# Reading an antibody interface on FlgB

The target is FlgB from Actinomycetes, a rod protein of the flagellar basal body. Its site is a largely helical surface that mixes nonpolar side chains with glutamines and arginines.

Target sequence: MPFAVSDAVSQVLATALDGVSLRQRVIADNIANVDTPGFRATSVDFETQLRAAIDDGAFTAREGAPVDTGATTTPTDTPVGANGNNVDLRKETMGAIQSQFQYQMLTRAVSDRFNLVKTAATGQ

The binder is an antibody Fv with heavy and light variable domains.

Starting design: VH: QVQLVQSGAEVKKPGASVKVSCKAFGYSFLKYGIHWVRQAPGQGLEWVGWIIPAIDFTNYAQKFQGRVTMTRDTSISTAYMELSRLRSDDTAVYYCARMPIVPPFVNFLDYWGQGTMVTVSS VL: DIQMTQSPSSVSASVGDRVTIACRASQSISFNLNWYQQRPGKAPQLLIYAASTLQSGVPSRFSGSGSGTDFTLTINSLQPEDFATYYCQQDFFFISTFGGGTKLEIK

Structure prediction before any mutation:
Amino acid sequence: MPFAVSDAVSQVLATALDGVSLRQRVIADNIANVDTPGFRATSVDFETQLRAAIDDGAFTAREGAPVDTGATTTPTDTPVGANGNNVDLRKETMGAIQSQFQYQMLTRAVSDRFNLVKTAATGQ
Amino acid sequence: QVQLVQSGAEVKKPGASVKVSCKAFGYSFLKYGIHWVRQAPGQGLEWVGWIIPAIDFTNYAQKFQGRVTMTRDTSISTAYMELSRLRSDDTAVYYCARMPIVPPFVNFLDYWGQGTMVTVSS
Amino acid sequence: DIQMTQSPSSVSASVGDRVTIACRASQSISFNLNWYQQRPGKAPQLLIYAASTLQSGVPSRFSGSGSGTDFTLTINSLQPEDFATYYCQQDFFFISTFGGGTKLEIK
């Protein structure tokens, strides 16, 4: 058998996709409110919690479904302007581009894993 | 009303450079990206690259790497594309087009400039 | 690089006809496929984004479908103003690639 599929890796990828999706929704909300008086931007950290969950053995190879790692939103520490809004459009724009790249990399990784499984199943 | 207005037609000799401008109206210039797309006479659309004005970040098609430079002036909501070392097969209409950058958007081009004809002839 | 194959390259049809234009990507691009209309002498205009979502102001006779690698644009009940060239565009991986175009000629 040249290669075996691990559901733990699939769970990690699905969990990461959920984290990136939450980050994208948060960034979209921040950008939509760049001019909203009193609005306070938030950010998502899922990578630290995902790494900790991997190290703690939370991914069991049981199935490819996402695991809830407790990813959270937290206020940003960007300066608050005169209108009480702290959205940094430059920072949020960089985050938007990065999160879209992360999403596309993860979807490619999922696709590559399916192709490896398909190749093993067909005797290639 | 969203509008992109481009600079006028240019006639250039081979080896020269051209700089096309694209001025944005009716929207927050820093919330969107700008693509450049060209079309040779009688031919299809060809992507040249994009710029994200808010962060001055660019991505060029491999064919144009080393010959194209995309810049912007945020104070006047204007994007620029400069193409150097022109040759006759660079003769085309050059369009700028607006791209949403708010996730989870795909990079569709919702508003286009009127186009700038660049003719390269000896 | 992702290659986009658009077919047919041209089509001739009558007012009232249903026309279908195909676009195929060399690898999966999910729903990252957009359609544009270009009338002669004019800039392109966005018709459909994310494979099937009509842009504001686009007549409901236009529809898009597909995902992955195979996509279609359908024009129901063709009108004289639909004489134009149609382009698909993929926007996956921050690289934009256009199909070769389909010229629609009204008889």

Every structure and binding effect described here is inferred by computation, and none is measured. Residues are numbered sequentially along each chain, without an antibody numbering scheme. Binder residues are marked heavy or light, and each candidate is compared with its parent, the best design so far.

At the start, the heavy chain meets the target around Gln24 to Ala28 and Arg90 to Ala96, while the light chain covers target Ile97 to Arg108.

## Candidate 1

Does isoleucine in place of light Phe93 improve predicted binding? No, it is roughly neutral, and the parent stays.

Phenylalanine rests against target Gln104, to which its backbone also hydrogen bonds. Isoleucine keeps that bond but leans on target Phe101 instead, while heavy Pro103 loses touch with target Ala28. The gains and losses may simply cancel.

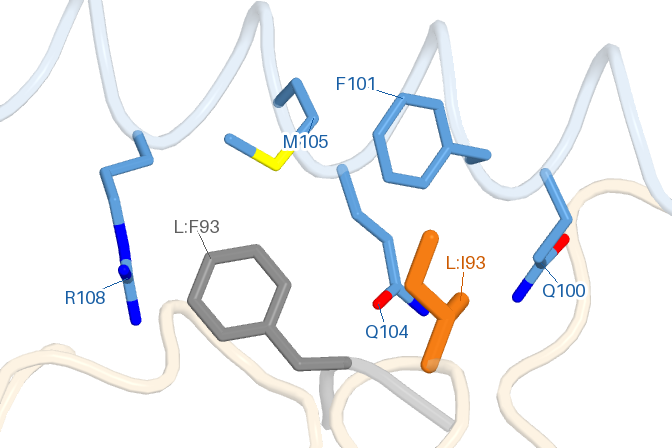
Isoleucine in place of light Phe93, with the old side chain gray, the new one orange, and target Gln100, Phe101, Gln104, Met105 and Arg108 blue. Throughout, dashed lines are the polar contacts of just the one model drawn; only those that persist from model to model count as bonds in the text.

## Candidate 2

Does the variant with valine in place of light Phe94 retain less predicted affinity than the parent? Yes, it is expected to retain less, so phenylalanine stays.

The ring spans target Ile97, Gln100 and Phe101, whereas valine reaches only Phe101. The backbone hydrogen bond from light Phe93 to target Gln104 also disappears, although light Phe92 picks up target Thr107. Valine is probably too small to cover this patch.

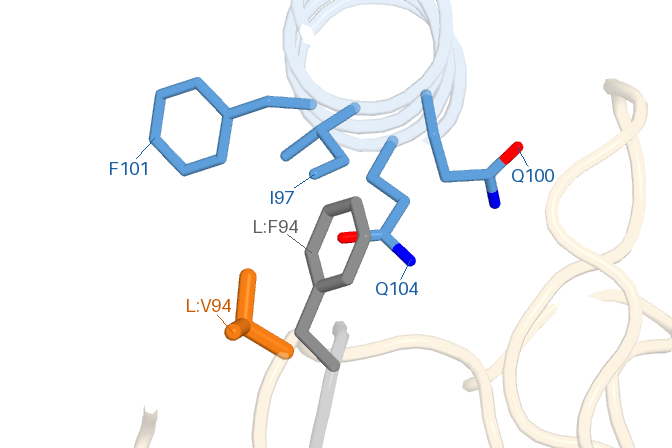
Valine in place of light Phe94, beside target Ile97, Gln100, Phe101 and Gln104.

## Candidate 3

Would the variant with valine in place of heavy Ile55 be preferred over the parent? No, neither is predicted to bind better, and the parent is kept.

Both side chains lie against target Arg90, Thr93 and Met94. Valine is also branched and nonpolar, and the extra carbon of isoleucine appears dispensable.

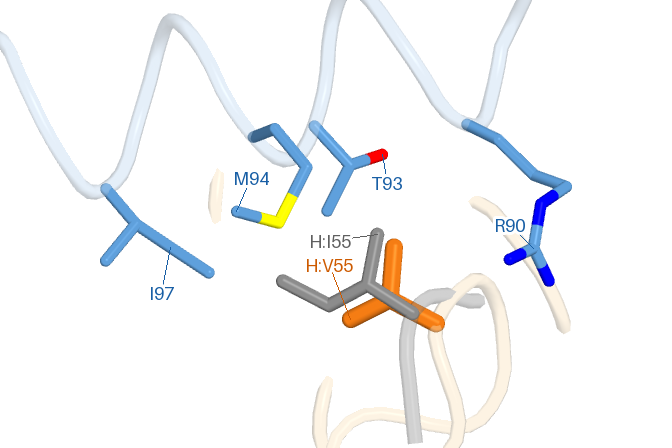
Valine in place of heavy Ile55, with target Arg90, Thr93, Met94 and Ile97.

## Candidate 4

Can leucine in place of light Phe93 be regarded as beneficial? Yes, predicted binding improves, and this candidate becomes the parent.

Leucine keeps the backbone hydrogen bond to target Gln104 and trades the ring's packing there for target Phe101 and Met105. Light Asn32 also gains a hydrogen bond to Gln104. Isoleucine reaches Phe101 without benefit, so the advantage plausibly comes from leucine's shape, which reaches Met105 as well, or from the added bond.

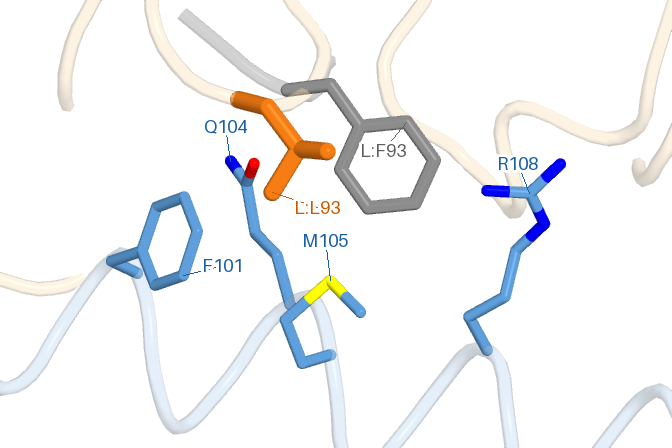
Leucine in place of light Phe93, among target Phe101, Gln104, Met105 and Arg108.

## Candidate 5

With tyrosine in place of heavy Lys31 and methionine in place of heavy Ile101, does the binder gain or lose predicted affinity? It loses a great deal in the model, and neither substitution is kept.

In the parent, heavy Lys31 lies against target Ile31, and heavy Ile101 grazes target Thr93 and Ala96. The variant sits differently, with tyrosine on target Val9, Val12 and Ile54 and methionine on target Glu47. Heavy Leu30, Ile52 and Ala54 come away from target Leu89, Ile97 and Thr93, respectively. The new contacts seem a poor exchange, though neither substitution can be blamed alone.

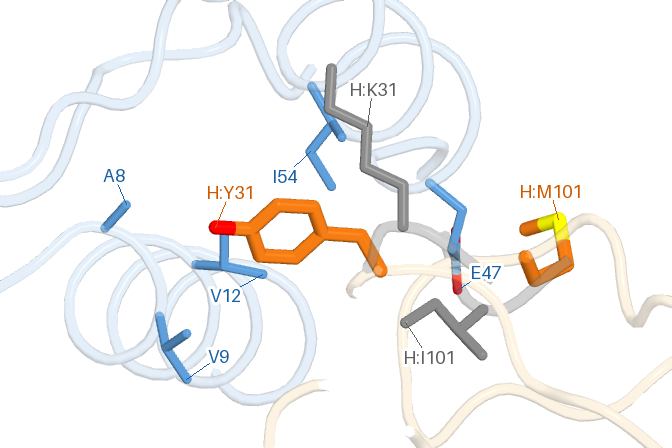
Tyrosine in place of heavy Lys31 and methionine in place of heavy Ile101, with the old binder laid onto the new pose near target Ala8, Val9, Val12, Glu47 and Ile54.

## Candidate 6

Is it worth putting leucine in place of heavy Ile55 and methionine in place of heavy Phe57? Probably, yes. A gain in binding is predicted, and both pass into the new parent.

Leucine covers target Arg90, Thr93 and Met94 as isoleucine does, though a backbone hydrogen bond to Arg90 is lost. Phenylalanine only brushes target Ile97, whereas methionine settles against Met94. A flexible chain may fit here more easily than a rigid ring, but this pair alone cannot assign the credit.

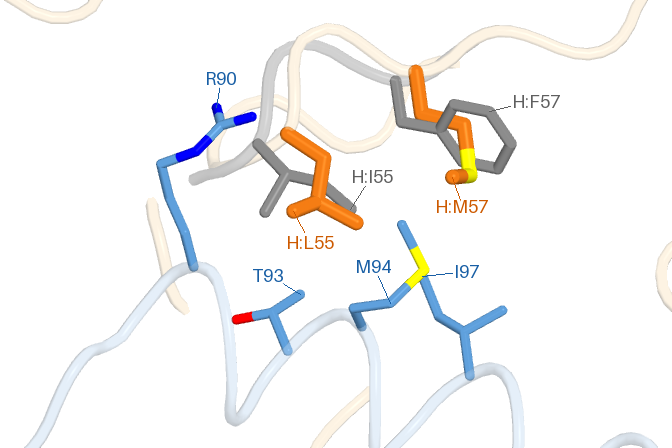
Leucine in place of heavy Ile55 and methionine in place of heavy Phe57, facing target Arg90, Thr93, Met94 and Ile97.

## Candidate 7

Does tyrosine in place of heavy Ala54, together with leucine in place of light Phe92, improve predicted binding? No, computed binding is far worse, and the parent stands.

Alanine sits against target Thr93, with a backbone hydrogen bond to target Arg90. Tyrosine gives up both interactions and lies on target Leu89 and Arg90, while heavy Leu30 and Ile52 lose their contacts. Light Leu92 meets target Gln104 and Arg108 just as phenylalanine does. Crowding by tyrosine is a plausible cause, but the substitutions are not tested separately.

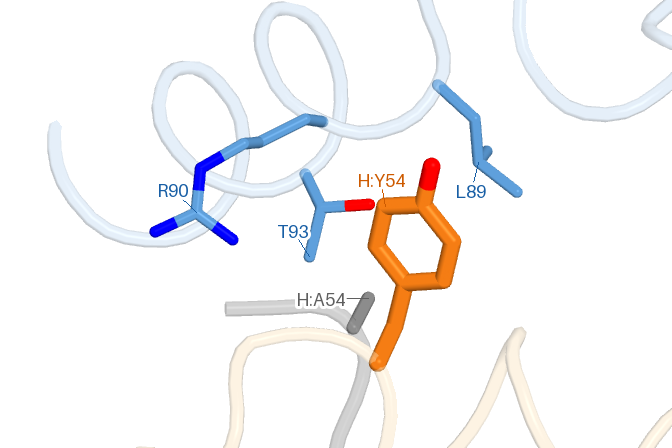
Tyrosine in place of heavy Ala54, next to target Leu89, Arg90 and Thr93.

## Candidate 8

Does the variant with valine in place of light Ser30 retain less predicted affinity than the parent? No, it is expected to hold more, and it becomes the parent.

Serine hardly reaches target Thr107. Valine nestles against both Thr107 and target Arg108, and the backbone of light Ser28 gains a hydrogen bond to Arg108. Polar residues have nonpolar parts, and threonine's methyl group and arginine's hydrocarbon stem probably give valine a suitable surface.

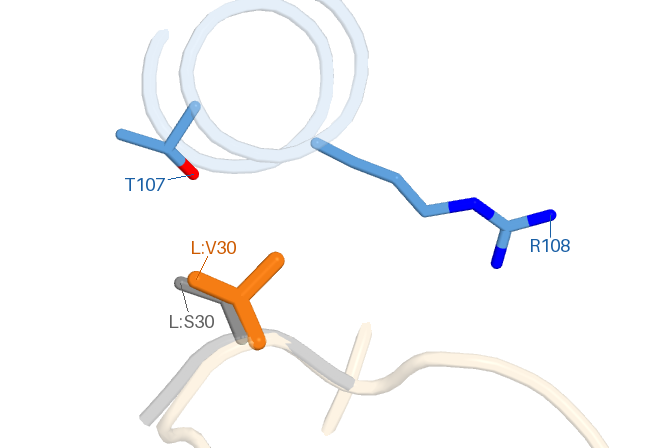
Valine in place of light Ser30, with target Thr107 and Arg108.

## Candidate 9

Would the variant with threonine in place of light Leu93 be preferred over the parent? No, the parent is predicted to bind far better and is retained.

Threonine loses leucine's packing on target Phe101 and Met105 and its backbone hydrogen bond to target Gln104, which it merely skims. Heavy Leu30, Ile52 and Ala54 lose their contacts too. Heavy Lys31 now touches target Val34, and the backbone of light Phe92 bonds to Gln104, but these apparently cannot compensate. A short, polar side chain seems to leave the nonpolar patch uncovered and unsettle the wider interface.

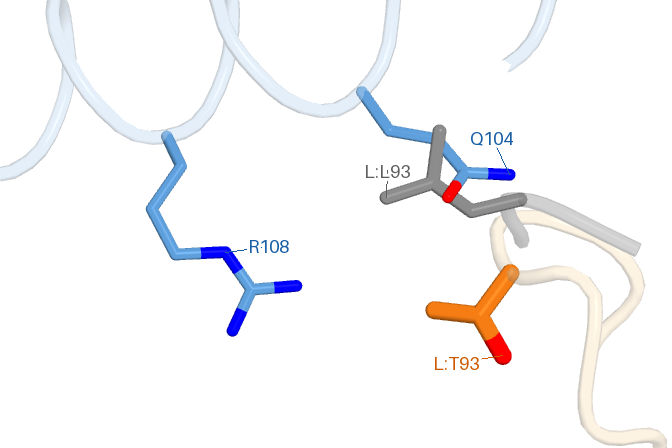
Threonine in place of light Leu93, with the old binder laid onto the new pose beside target Gln104 and Arg108.

## Candidate 10

Can tyrosine in place of heavy Phe105 be regarded as beneficial? No, it is predicted to be inconsequential, and it is not adopted.

Neither ring makes lasting contact with the target, so the added hydroxyl presumably has no partner there.

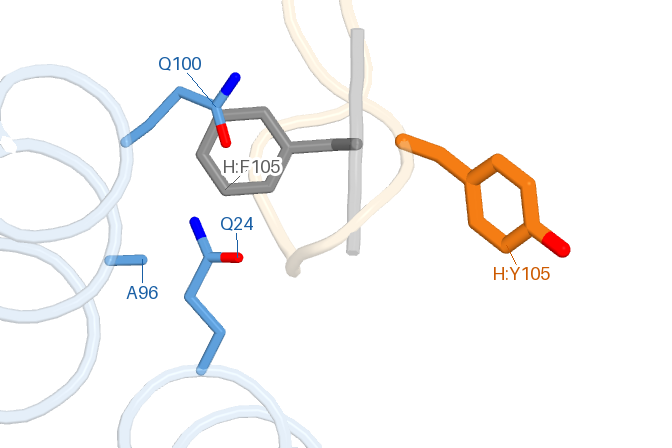
Tyrosine in place of heavy Phe105, shown with target Gln24, Ala96 and Gln100.

## Candidate 11

With arginine in place of light Phe92, does the binder gain or lose predicted affinity? It is computed to lose affinity, so the parent stays.

Phenylalanine lies against target Gln104 and Arg108. Arginine still touches Gln104 and hydrogen bonds to its backbone and to target Thr107, but it leaves Arg108. Light Val30 also leaves Arg108, light Asn32 loses its bond to Gln104, and light Leu93 parts from target Met105. Farther off, heavy Arg72 comes near the similarly charged target Arg90. The new bonds seem not to repay this disruption, and a positive charge may be unwelcome near Arg108.

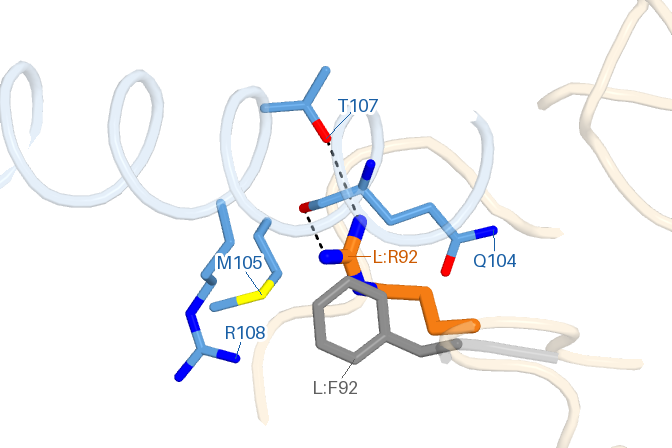
Arginine in place of light Phe92, near target Gln104, Met105, Thr107 and Arg108.

## Candidate 12

Is it worth putting isoleucine back in place of heavy Leu55? Not for binding, since little change is expected. Leucine stays.

Either residue covers target Arg90, Thr93 and Met94. This reversal suggests that the predicted gain in candidate 6 owes more to the substitution at heavy position 57.

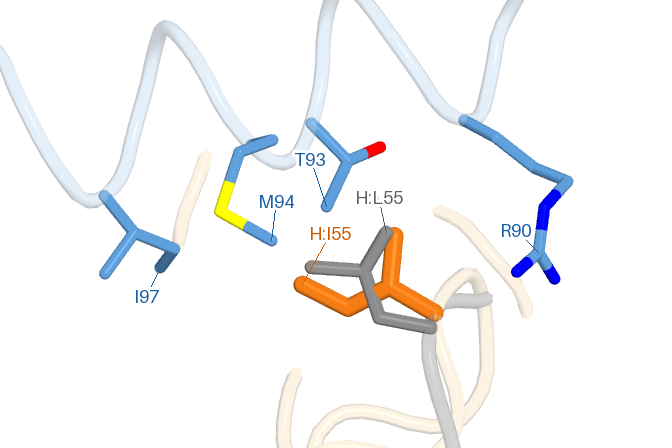
Isoleucine in place of heavy Leu55, facing target Arg90, Thr93, Met94 and Ile97.

## Candidate 13

Does threonine in place of heavy Val106 improve predicted binding? No, it is about neutral, and the parent is unchanged.

These similarly shaped residues both just graze target Gln100, which may be why added polarity matters little. Heavy Ile52 loses touch with target Ile97 at no evident cost.

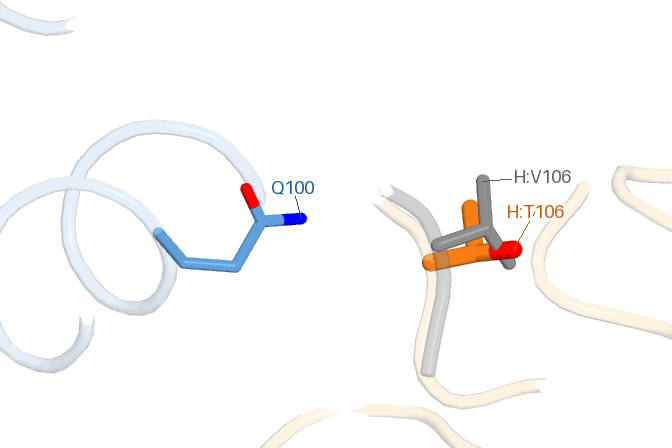
Threonine in place of heavy Val106, beside target Gln100.

## Candidate 14

Does the variant with threonine in place of heavy Phe105 retain less predicted affinity than the parent? No, modelled affinity is about the same, and phenylalanine is kept.

Neither residue engages the target consistently. That even removing the ring has so little effect suggests this position contributes little.

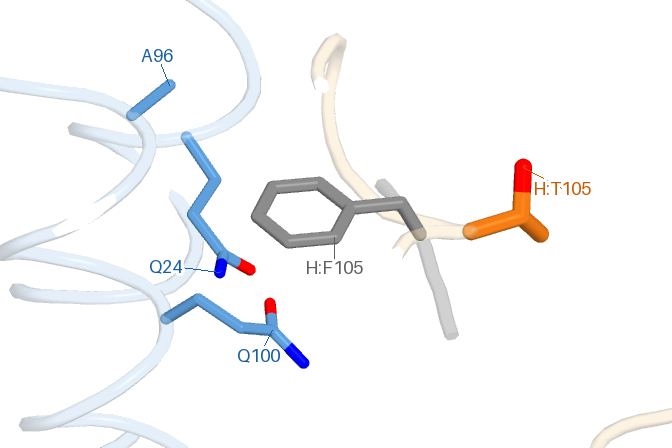
Threonine in place of heavy Phe105, with target Gln24, Ala96 and Gln100.

## Candidate 15

Would the variant with leucine in place of heavy Met57 be preferred over the parent? No, neither is expected to bind better, so methionine stays.

Methionine touches target Met94, while leucine finds no stable contact. The contacts therefore do not explain the tie. Perhaps removing phenylalanine matters more in candidate 6 than reaching Met94.

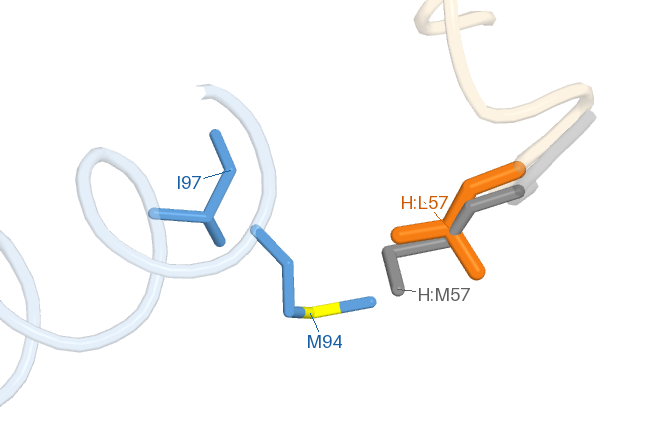
Leucine in place of heavy Met57, near target Met94 and Ile97.

## Candidate 16

Can tyrosine in place of heavy Phe105, combined with alanine in place of light Asp91, be regarded as beneficial? No, the pair is predicted to make little difference, and neither is carried forward.

Tyrosine now brushes target Gln100, where phenylalanine has no lasting contact, and alanine skims target Gln104 as aspartate does. Heavy Ile101 gains packing on target Thr93. Both substituted positions appear peripheral.

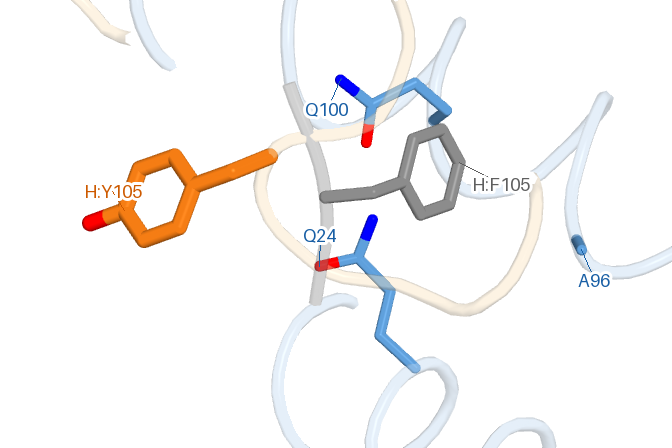
Tyrosine in place of heavy Phe105, alongside target Gln24, Ala96 and Gln100.

## The resulting design

Candidate 8 is the best overall, with far better predicted binding than the start and a confidently modelled interface. Its substitutions are heavy Leu55 and Met57 and light Val30 and Leu93.

Final design: VH: QVQLVQSGAEVKKPGASVKVSCKAFGYSFLKYGIHWVRQAPGQGLEWVGWIIPALDMTNYAQKFQGRVTMTRDTSISTAYMELSRLRSDDTAVYYCARMPIVPPFVNFLDYWGQGTMVTVSS VL: DIQMTQSPSSVSASVGDRVTIACRASQSIVFNLNWYQQRPGKAPQLLIYAASTLQSGVPSRFSGSGSGTDFTLTINSLQPEDFATYYCQQDFLFISTFGGGTKLEIK

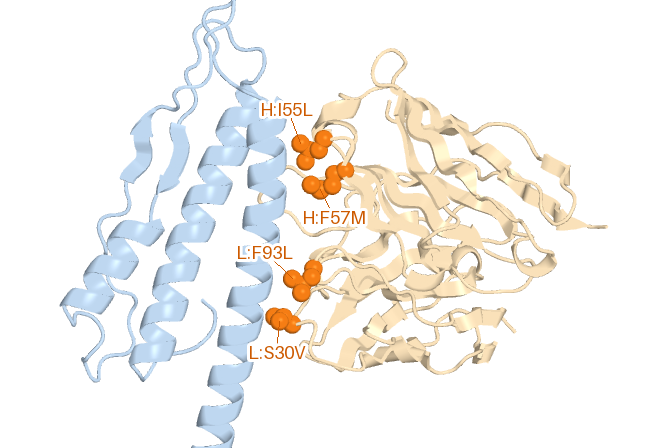
The whole final complex, with the target pale blue, the binder pale orange and the side chains that differ from the start as orange spheres.

## What this target wants from a binder

On the light chain, the predictions favor nonpolar side chains of particular shapes: leucine at 93 for target Phe101 and Met105, phenylalanine at 94 for target Ile97, Gln100 and Phe101, and valine at 30 for target Thr107 and Arg108. Light Phe92 covers target Gln104 and Arg108. Hydrogen bonds surround this packing, linking light Asn32 and the Leu93 backbone to Gln104, and light Gln27 and the Ser28 backbone to Arg108.

On the heavy chain, the predictions accept valine, isoleucine or leucine at 55, against target Arg90, Thr93 and Met94, and appear to favor methionine or leucine over phenylalanine at 57. Heavy Val102 and Pro103 cover the helix from target Gln24 to Ile31, though neither is varied. Heavy Leu30, Ile52 and Ala54 lose their usual contacts together in every large predicted decline, so that arrangement seems worth preserving. Heavy positions 105 and 106 tolerate the substitutions tried.

The predictions argue against shrinking light 94 to valine, putting polar threonine at light 93 or adding arginine at light 92. Tyrosine at heavy 31 or 54 also calls for caution, although each is seen only alongside another substitution.